# Mutating a minibinder against a bacterial 5'-nucleotidase

The target is a 5'-nucleotidase from Enterococcaceae, and the sequence used here may represent just one domain of the protein.

Target sequence: MKKSYILFDLDGTIIEPSQGIFQSINYAMKKMNRPELSLSVLKTFIGPPLEDSFRSLGMTAEEAKDAIFYYREFYQETGIHLFTVYEEIEMVLKTLSQEKQIYLATSKPEVFAEIILKKLNFHQYFSGIYGANLEGTRSHKADVIRYVMEQATISAVDQVVMIGDRKHDIIGANKNNIESIGVLYGFGDKKELEDAGATKIATEVSDLLVILN

Its site is built mostly from helices and a neighboring loop, with hydrophobic side chains set among many charged ones. The binder is a 94-residue minibinder that lays its first helix across this surface.

Starting binder: QVLIDLDVKESREASAIVVIGLEMSAYKLNFLIRKEEFDEFRASARAYLEYIREARVQFAGDPDMLRAIDQLERILRKIIAEMEREERKARARQ

Predicted complex (target, then binder):
Amino acid sequence: MKKSYILFDLDGTIIEPSQGIFQSINYAMKKMNRPELSLSVLKTFIGPPLEDSFRSLGMTAEEAKDAIFYYREFYQETGIHLFTVYEEIEMVLKTLSQEKQIYLATSKPEVFAEIILKKLNFHQYFSGIYGANLEGTRSHKADVIRYVMEQATISAVDQVVMIGDRKHDIIGANKNNIESIGVLYGFGDKKELEDAGATKIATEVSDLLVILN
Amino acid sequence: QVLIDLDVKESREASAIVVIGLEMSAYKLNFLIRKEEFDEFRASARAYLEYIREARVQFAGDPDMLRAIDQLERILRKIIAEMEREERKARARQ
Repeated sequence: MKKSYILFDLDGTIIEPSQGIFQSINYAMKKMNRPELSLSVLKTFIGPPLEDSFRSLGMTAEEAKDAIFYYREFYQETGIHLFTVYEEIEMVLKTLSQEKQIYLATSKPEVFAEIILKKLNFHQYFSGIYGANLEGTRSHKADVIRYVMEQATISAVDQVVMIGDRKHDIIGANKNNIESIGVLYGFGDKKELEDAGATKIATEVSDLLVILN
Repeated sequence: QVLIDLDVKESREASAIVVIGLEMSAYKLNFLIRKEEFDEFRASARAYLEYIREARVQFAGDPDMLRAIDQLERILRKIIAEMEREERKARARQ
């Protein structure tokens, strides 16, 4: 797969963020006087926009806005520090950046993604870091991908690939007429990624260099 | 609610952390208006103004940062005006 422009998701693709995300969700649930969520429900929050996930619990739009505020209150102070980095991912980023342009395309608020990449010193590998805005008007993966391509002035869609671990990454890529690589080492499974129409599947982090050779 | 929209997308070095801190402060102020927490708003707005003053000193030699700080101060002034309107509406309902 020959590509000039590589778009990466963050959560479930570069970092394993579950500890920070889960604690922030349960903090929000407490502030809303609602029960803590089961692990299976918590896992569904990794990938889609946060508003969609809170709305799926039966929250109104106003309740979801409150929950998001409380989530971010905890996340910006504590949760943002509670993640691990997938083994070998830095080697992949470094290798690709030598001959390709790498962009972050995340549904996480761009401001938080910038903090995480700077903490890891991974920002040096990226030609641009793009995510959701705080107001929520740009949060779905398709909108973030379009934003990346506009900001980076990328018109050659056949030279672009989106790398992510959830169906939302694949669907977002399809809506922008770009190819995708679904990774199995994150939070989605093979069926989810194939049903969404992933162009290629990477079982482990090192497979990304083989596919993008 | 006053939108937080900055023209300066490619932040540089330590400047990104300051811009992020200011954006999160404005986000909190909009939340406090919506919850009608006007006393907490005033305390937080004072802290935001202090942070803006400190940021101007820190970045006095950086025109791009000074432009971003100017935009954030304009956003703060719009948010304060919105809070004052919302507080008047809330008192009229009593």

At the start, binder Ile20 and Met24 cover a hydrophobic patch made of target Val111, Phe112, Ile115 and Leu134. Binder Tyr27, Lys28 and Phe31 surround target Phe69, while binder Arg34 and Lys35 face the acidic target residues Glu62 and Asp66.

Every complex described here is a computed model, and every binding outcome is a prediction drawn from such models, not a measurement. Each step mutates the reference, meaning the best binder so far, and is compared with it.

## Lys9Ala

What happens when Lys9, in the loop before the binder's first helix, is cut back to alanine?

Predicted binding is reduced, and the starting design remains the reference. Lys9 has no consistent target partner in that design, and the variant cannot be placed reliably on the target, so the contacts do not explain the loss.

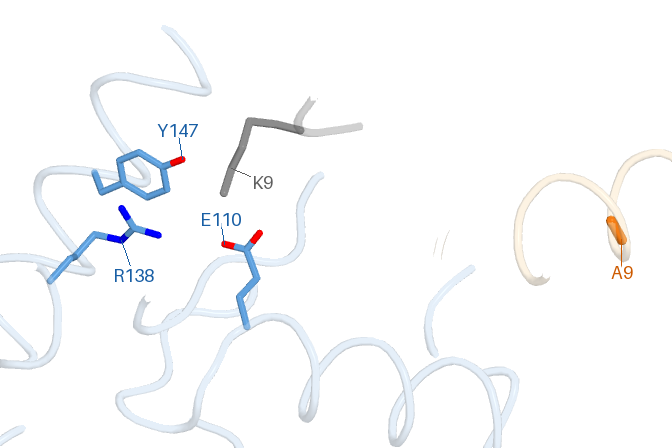
Lys9Ala is overlaid on the reference pose, with the old side chain in gray, the new one in orange, and target Glu110, Arg138 and Tyr147 in blue. Here and below, any dashes link polar atoms that lie close in one sampled model; only those that persist from model to model count as bonds in the text.

## Phe31Gln

How does the first helix fare with glutamine in place of Phe31?

Predicted binding is greatly reduced, so phenylalanine stays. Its ring lies against target Asp66, Phe69 and Tyr70, whereas the glutamine variant has no dependable modeled position. A flexible, polar amide is probably a poor substitute for a broad nonpolar face beside these aromatic residues.

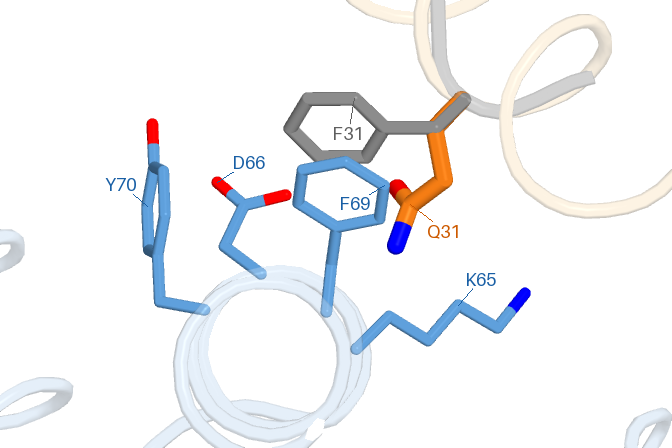
Phe31Gln is superimposed on the reference pose beside target Lys65, Asp66, Phe69 and Tyr70.

## Met24Val/Tyr27Phe

What comes of changing Met24 to valine and Tyr27 to phenylalanine, both in the middle of that helix?

The pair sharply reduces predicted binding and is dropped. In the reference, Met24 reaches target Gln76, Phe112 and Leu134, and Tyr27 rests on target Phe69 and Arg72, hydrogen bonding to the latter. The variant's placement is uncertain. Valine is shorter and less suited to a helix, and phenylalanine lacks the hydroxyl, so either or both could be responsible.

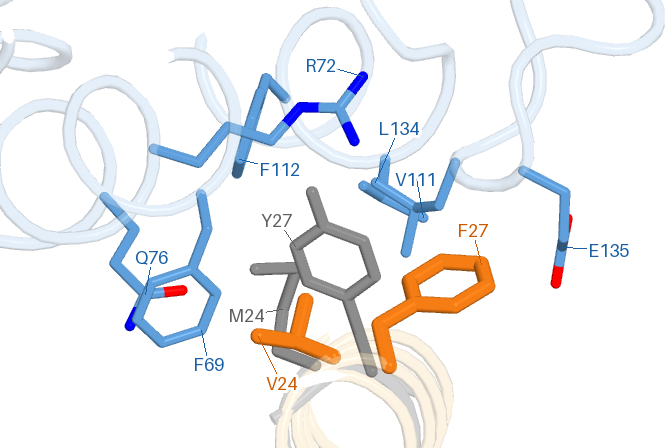
Met24Val/Tyr27Phe is laid onto the reference pose among target residues including Phe69, Arg72, Gln76, Phe112 and Leu134.

## Asp5Glu/Glu10Pro

What if the binder's loop takes glutamate at position 5 and proline at position 10?

Predicted binding is improved, and this variant becomes the reference. Neither original residue engages the target consistently, nor does the new Glu5. Pro10, however, makes a backbone hydrogen bond to target Lys118, and binder Lys9 gains a salt bridge to target Glu114. Proline may stiffen the loop in a useful shape, though this step cannot separate the two mutations.

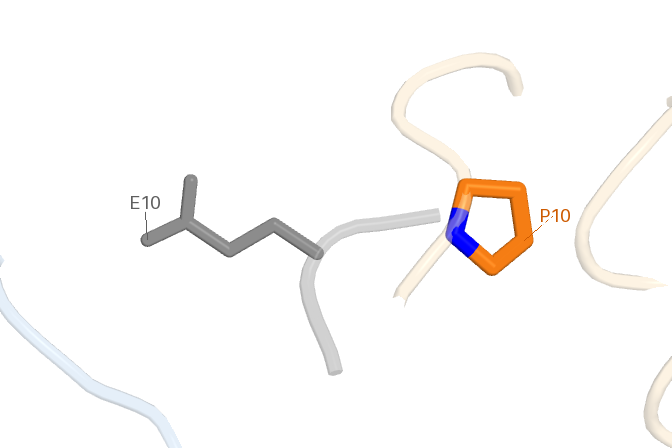
Glu10Pro is shown with the earlier binder laid onto the new pose and no target residue near enough to draw.

## Lys9Arg

Does it matter whether lysine or arginine supplies the positive charge at position 9?

It does: with arginine, predicted binding is greatly reduced, and Lys9 is retained. Lysine forms salt bridges with target Glu110 and Glu114, while arginine pairs only with Glu110. The bond from binder Pro10 to target Lys118 also disappears, suggesting that the bulkier charged group unsettles the loop.

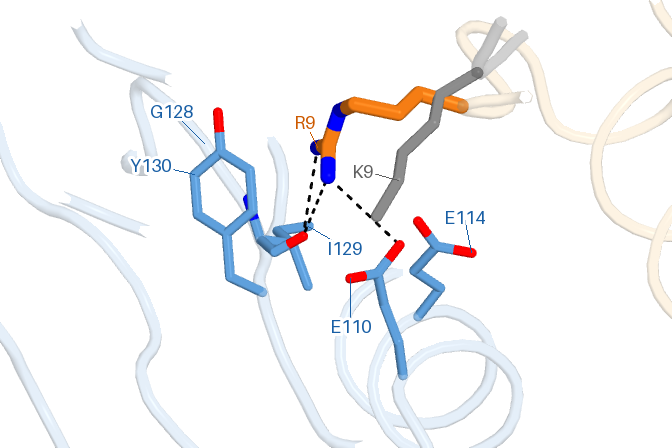
Lys9Arg appears near target Glu110, Glu114, Ile129 and Tyr130, with the earlier binder laid onto the new pose.

## Ile20Ala

What is the effect of shrinking Ile20, on the target-facing side of the first helix, to alanine?

Predicted binding is greatly improved, and Ala20 joins the reference. Isoleucine touches target Val111 and Ile115, and alanine keeps only Val111. Yet its neighbors gain: binder Glu13 now meets target Lys118, binder Ala16 meets target Glu114, and binder Glu23 meets target Val111. The larger side chain seems to prop the helix away from the surface, whereas a methyl group lets it settle.

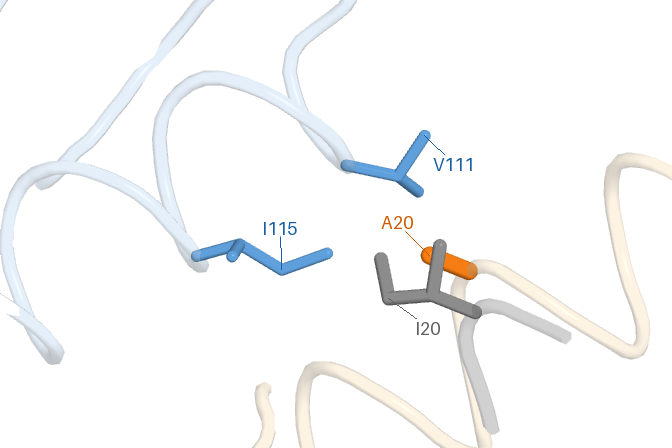
Ile20Ala is shown opposite target Val111 and Ile115.

## Val2Leu/Ala20Ile

How does the design respond to leucine at position 2, near the chain's start, together with isoleucine at position 20?

Predicted binding is strongly reduced, and neither mutation is kept. Residue 2 only grazes target Glu135 in either form. Ile20 regains target Ile115, but binder Glu13 leaves target Lys118 and Lys119, and binder Lys9 loses a hydrogen bond to the backbone of target Ile129. Given the previous step, bulk at position 20 is the likelier cause.

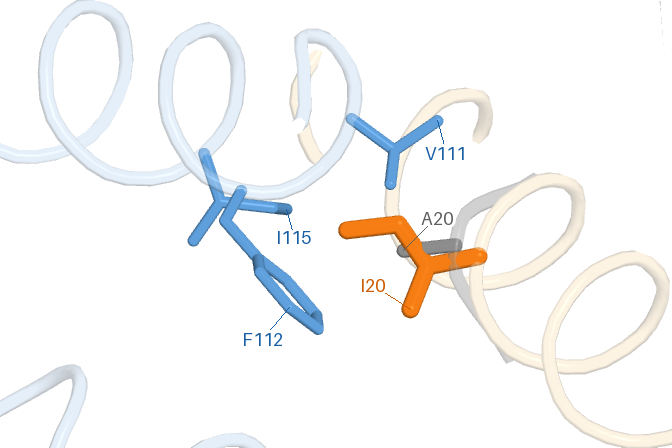
Ala20Ile is shown with target Val111, Phe112 and Ile115.

## Arg12Lys

What does lysine do in place of Arg12, just ahead of the first helix?

It leaves predicted binding essentially unchanged, so the reference stands. Both positive side chains merely brush target Lys118. A salt bridge from binder Glu5 to target Arg138 is lost, as is the contact of binder Ala16 with target Glu114, without evident cost.

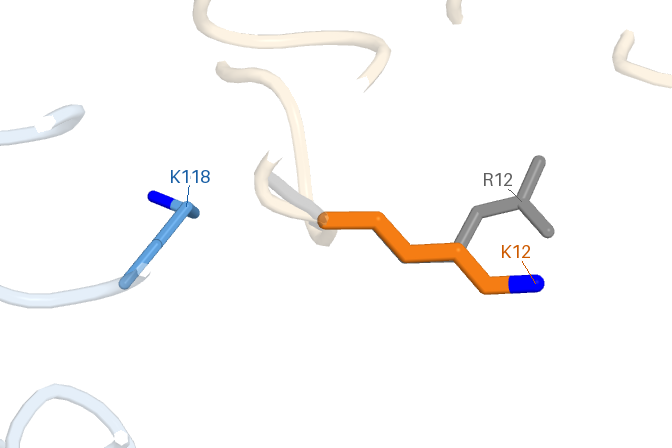
Arg12Lys is drawn beside target Lys118.

## Tyr27Gln

What follows when the helix residue Tyr27 becomes glutamine?

The result is a large reduction in predicted binding, and tyrosine stays. Its ring lies against target Phe69, Arg72 and Leu134, with a hydrogen bond to Arg72. Glutamine keeps Leu134 and bonds to target Glu135 instead. Other contacts shift too, with binder Glu23 moving from target Val111 to Leu134. A new hydrogen bond apparently cannot repay the loss of tyrosine's hold on Phe69 and Arg72.

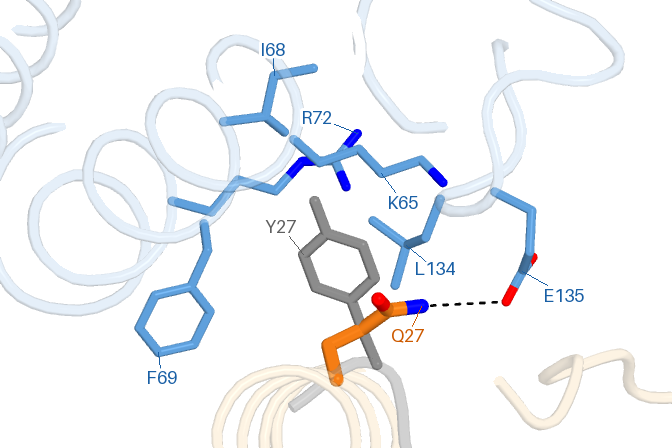
Tyr27Gln is shown among target residues including Phe69, Arg72, Leu134 and Glu135.

## Arg12Ser

How does a small, neutral serine compare with arginine at loop position 12?

Serine improves predicted binding and is carried into the reference. Like arginine, it hardly reaches target Lys118, and the changes lie elsewhere. Binder Ile4 gains target Leu134 and binder Pro10 gains target Glu114, although binder Glu13 loses target Lys118 and binder Glu5 approaches the like-charged target Glu110. The benefit may be indirect, coming from how the loop sits.

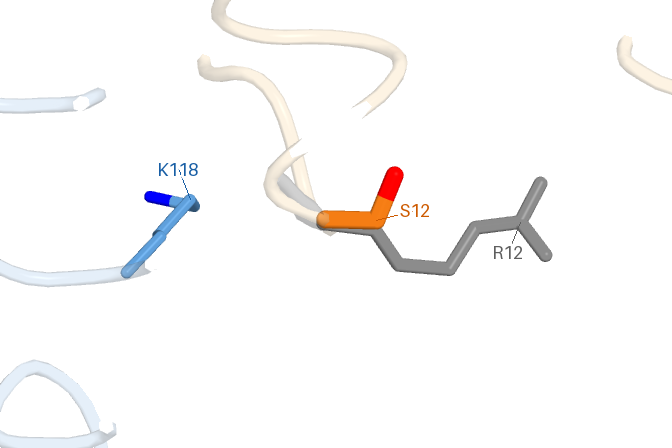
Arg12Ser is shown next to target Lys118.

## Phe31Ile

What happens if position 31 stays hydrophobic but trades its ring for isoleucine?

Predicted binding is reduced, so the reference keeps Phe31. Isoleucine still touches target Phe69 but misses Asp66 and Tyr70. In the distant loop, binder Ile4 and Glu5 also lose target Leu134 and Arg138, respectively. Taken with the glutamine result, this suggests that the ring's size and flat shape matter as well as its hydrophobicity.

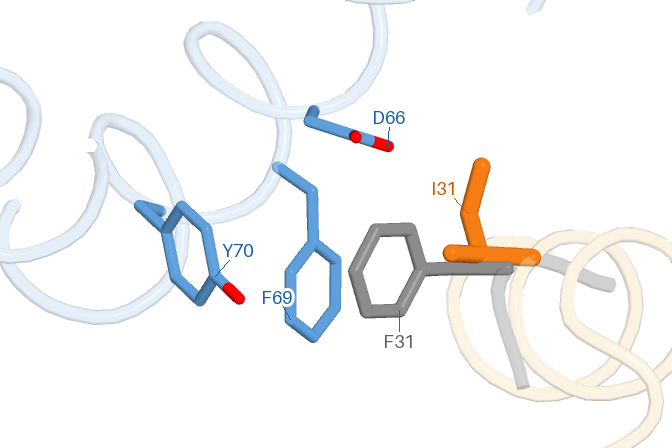
Phe31Ile is shown facing target Asp66, Phe69 and Tyr70.

## Glu13Leu

What does leucine bring in place of Glu13, at the beginning of the first helix?

Predicted binding is about the same, and the mutation is not adopted. Glutamate rests against target Lys119, while leucine spreads over target Ile115, Lys118 and Lys119. Binder Ile4 meanwhile loses target Leu134. Broader local packing yields no net gain here.

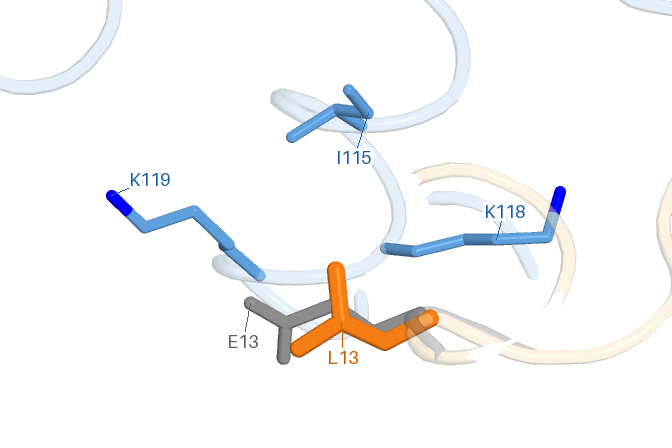
Glu13Leu is drawn with target Ile115, Lys118 and Lys119.

## Ser11Lys

Does adding a positive charge at loop position 11 make a difference?

Predicted binding is effectively unchanged, and Ser11 remains. Serine and lysine both make only glancing contact with target Lys118, so the added charge probably has little to act on.

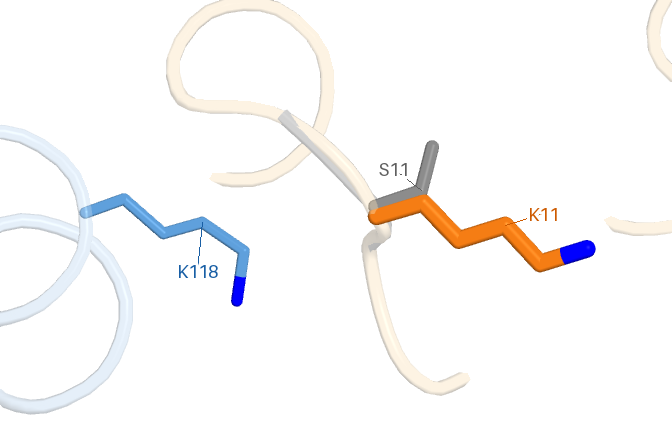
Ser11Lys is shown near target Lys118.

## Ser12Asp

And what of a negative charge at position 12?

Aspartate leaves predicted binding much as it is, so serine stays. Although opposite in charge to target Lys118, it only skims that residue and forms no salt bridge. With serine and aspartate faring alike, and arginine and lysine alike, the position may prefer a side chain that is short or simply not positive.

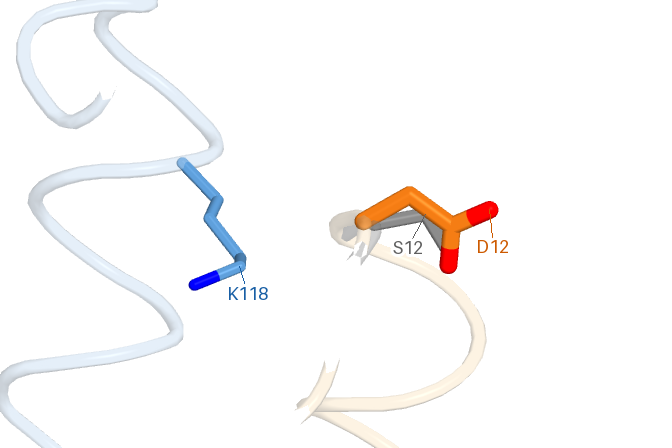
Ser12Asp is shown alongside target Lys118.

## Pro10Tyr

How does the loop fare when Pro10 is exchanged for tyrosine?

This mutation reduces predicted binding and is set aside. Proline sits against target Glu114 and bonds through its backbone to target Lys118. Tyrosine touches both but lacks the hydrogen bond. Binder Lys9 also loses its salt bridge to target Glu110, and binder Ile4 leaves target Leu134. Proline's constraint on the backbone is plausibly worth more here than a large side chain.

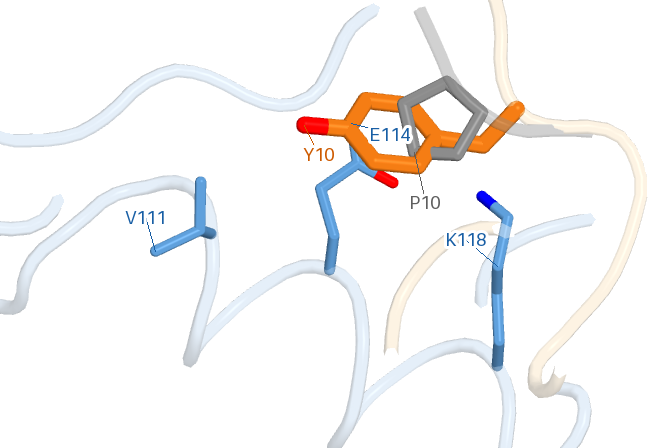
Pro10Tyr is shown with target Val111, Glu114 and Lys118.

## Leu72Ala

What results from trimming Leu72, in the binder's third helix, to alanine?

Predicted binding is improved, making this variant the reference. Neither residue has a lasting contact with the target, so the interface offers no explanation. A change in how the binder's own helices fit together is possible, but that is conjecture.

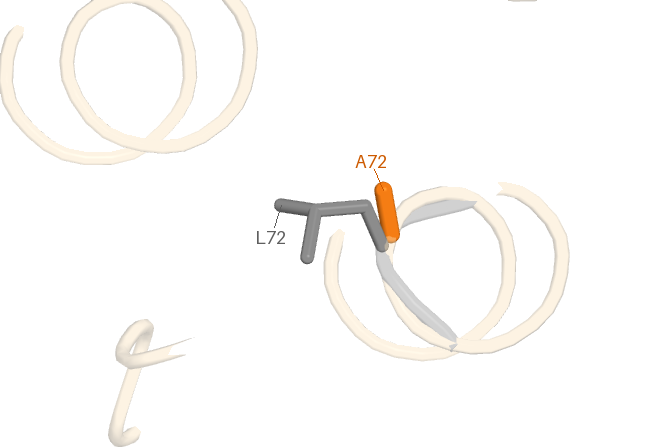
Leu72Ala is shown with no target residue close enough to draw.

## Arg34His

What if histidine replaces Arg34, toward the far end of the first helix?

There is no appreciable change in predicted binding, and Arg34 is kept. Arginine forms salt bridges with target Glu62 and Asp66, whereas histidine hydrogen bonds to Glu62. Both lie against target Lys65. The salt bridges may add little at this edge of the site, where water can compete for the charges.

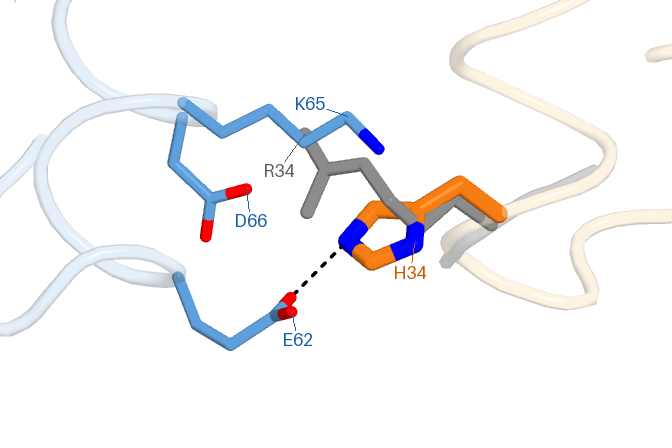
Arg34His is shown with target Glu62, Lys65 and Asp66.

## Ile17Tyr

How does the first helix take a tyrosine in place of Ile17?

Predicted binding is roughly unchanged, and the reference keeps isoleucine. Either side chain leans on target Ile115. The ring finds no additional steady partner, which suggests room for bulk here but little reward for it.

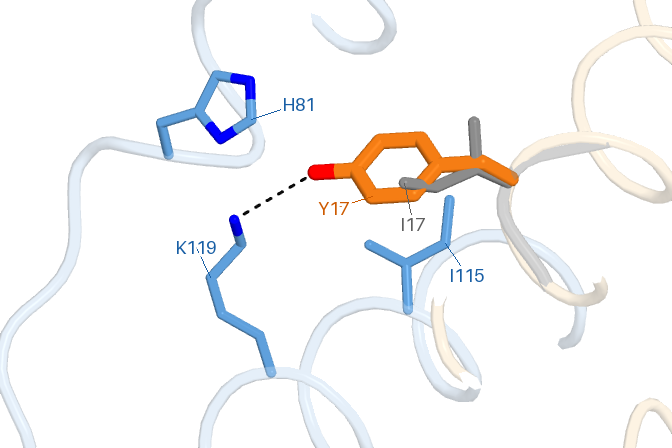
Ile17Tyr is shown near target His81, Ile115 and Lys119.

## The resulting design and the target's preferences

The best design overall carries Asp5Glu/Glu10Pro/Arg12Ser/Ile20Ala/Leu72Ala, and its predicted binding is greatly improved over the start.

Final binder: QVLIELDVKPSSEASAIVVAGLEMSAYKLNFLIRKEEFDEFRASARAYLEYIREARVQFAGDPDMLRAIDQAERILRKIIAEMEREERKARARQ

Its interface is modeled with confidence. The first helix spans the site, and the preceding loop adds its own hold, with binder Ile4 and Glu5 making backbone hydrogen bonds to target Glu135.

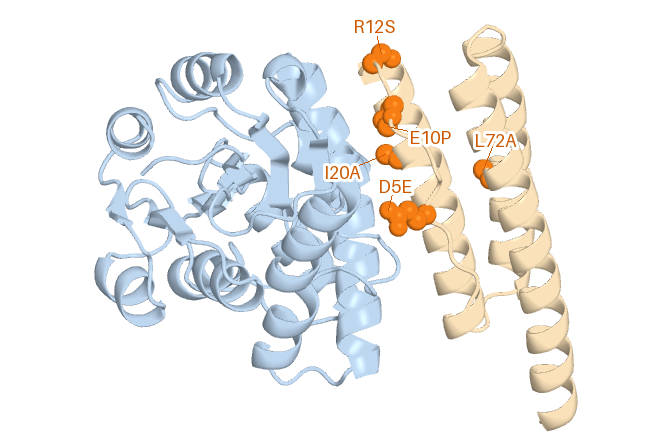
The final complex shows the target in pale blue and the binder in pale orange, with side chains that differ from the start as orange spheres.

Along the binder's helix, the predictions favor aromatic residues around target Phe69: phenylalanine at position 31, and tyrosine at 27, where it also bonds to target Arg72. Binder Met24 reaches across to target Phe112 and Leu134, although it is never tested alone. Position 20 does better small, with alanine opposite target Val111 apparently letting the neighboring turns make contact.

In the binder's loop, the predictions favor lysine at position 9, facing target Glu110 and the backbone of Ile129, then proline at 10 and a short residue such as serine or aspartate at 12. Alanine at 72 is also preferred, for reasons the contacts do not reveal. Positions 11, 13, 17 and 34 tolerate the alternatives tried.

The changes to avoid, by these predictions, are removing the rings at 27 and 31, crowding position 20 with isoleucine, replacing Pro10 with tyrosine, and putting a long positive side chain at 12. Even a mutation that preserves charge can be costly, as arginine is at position 9.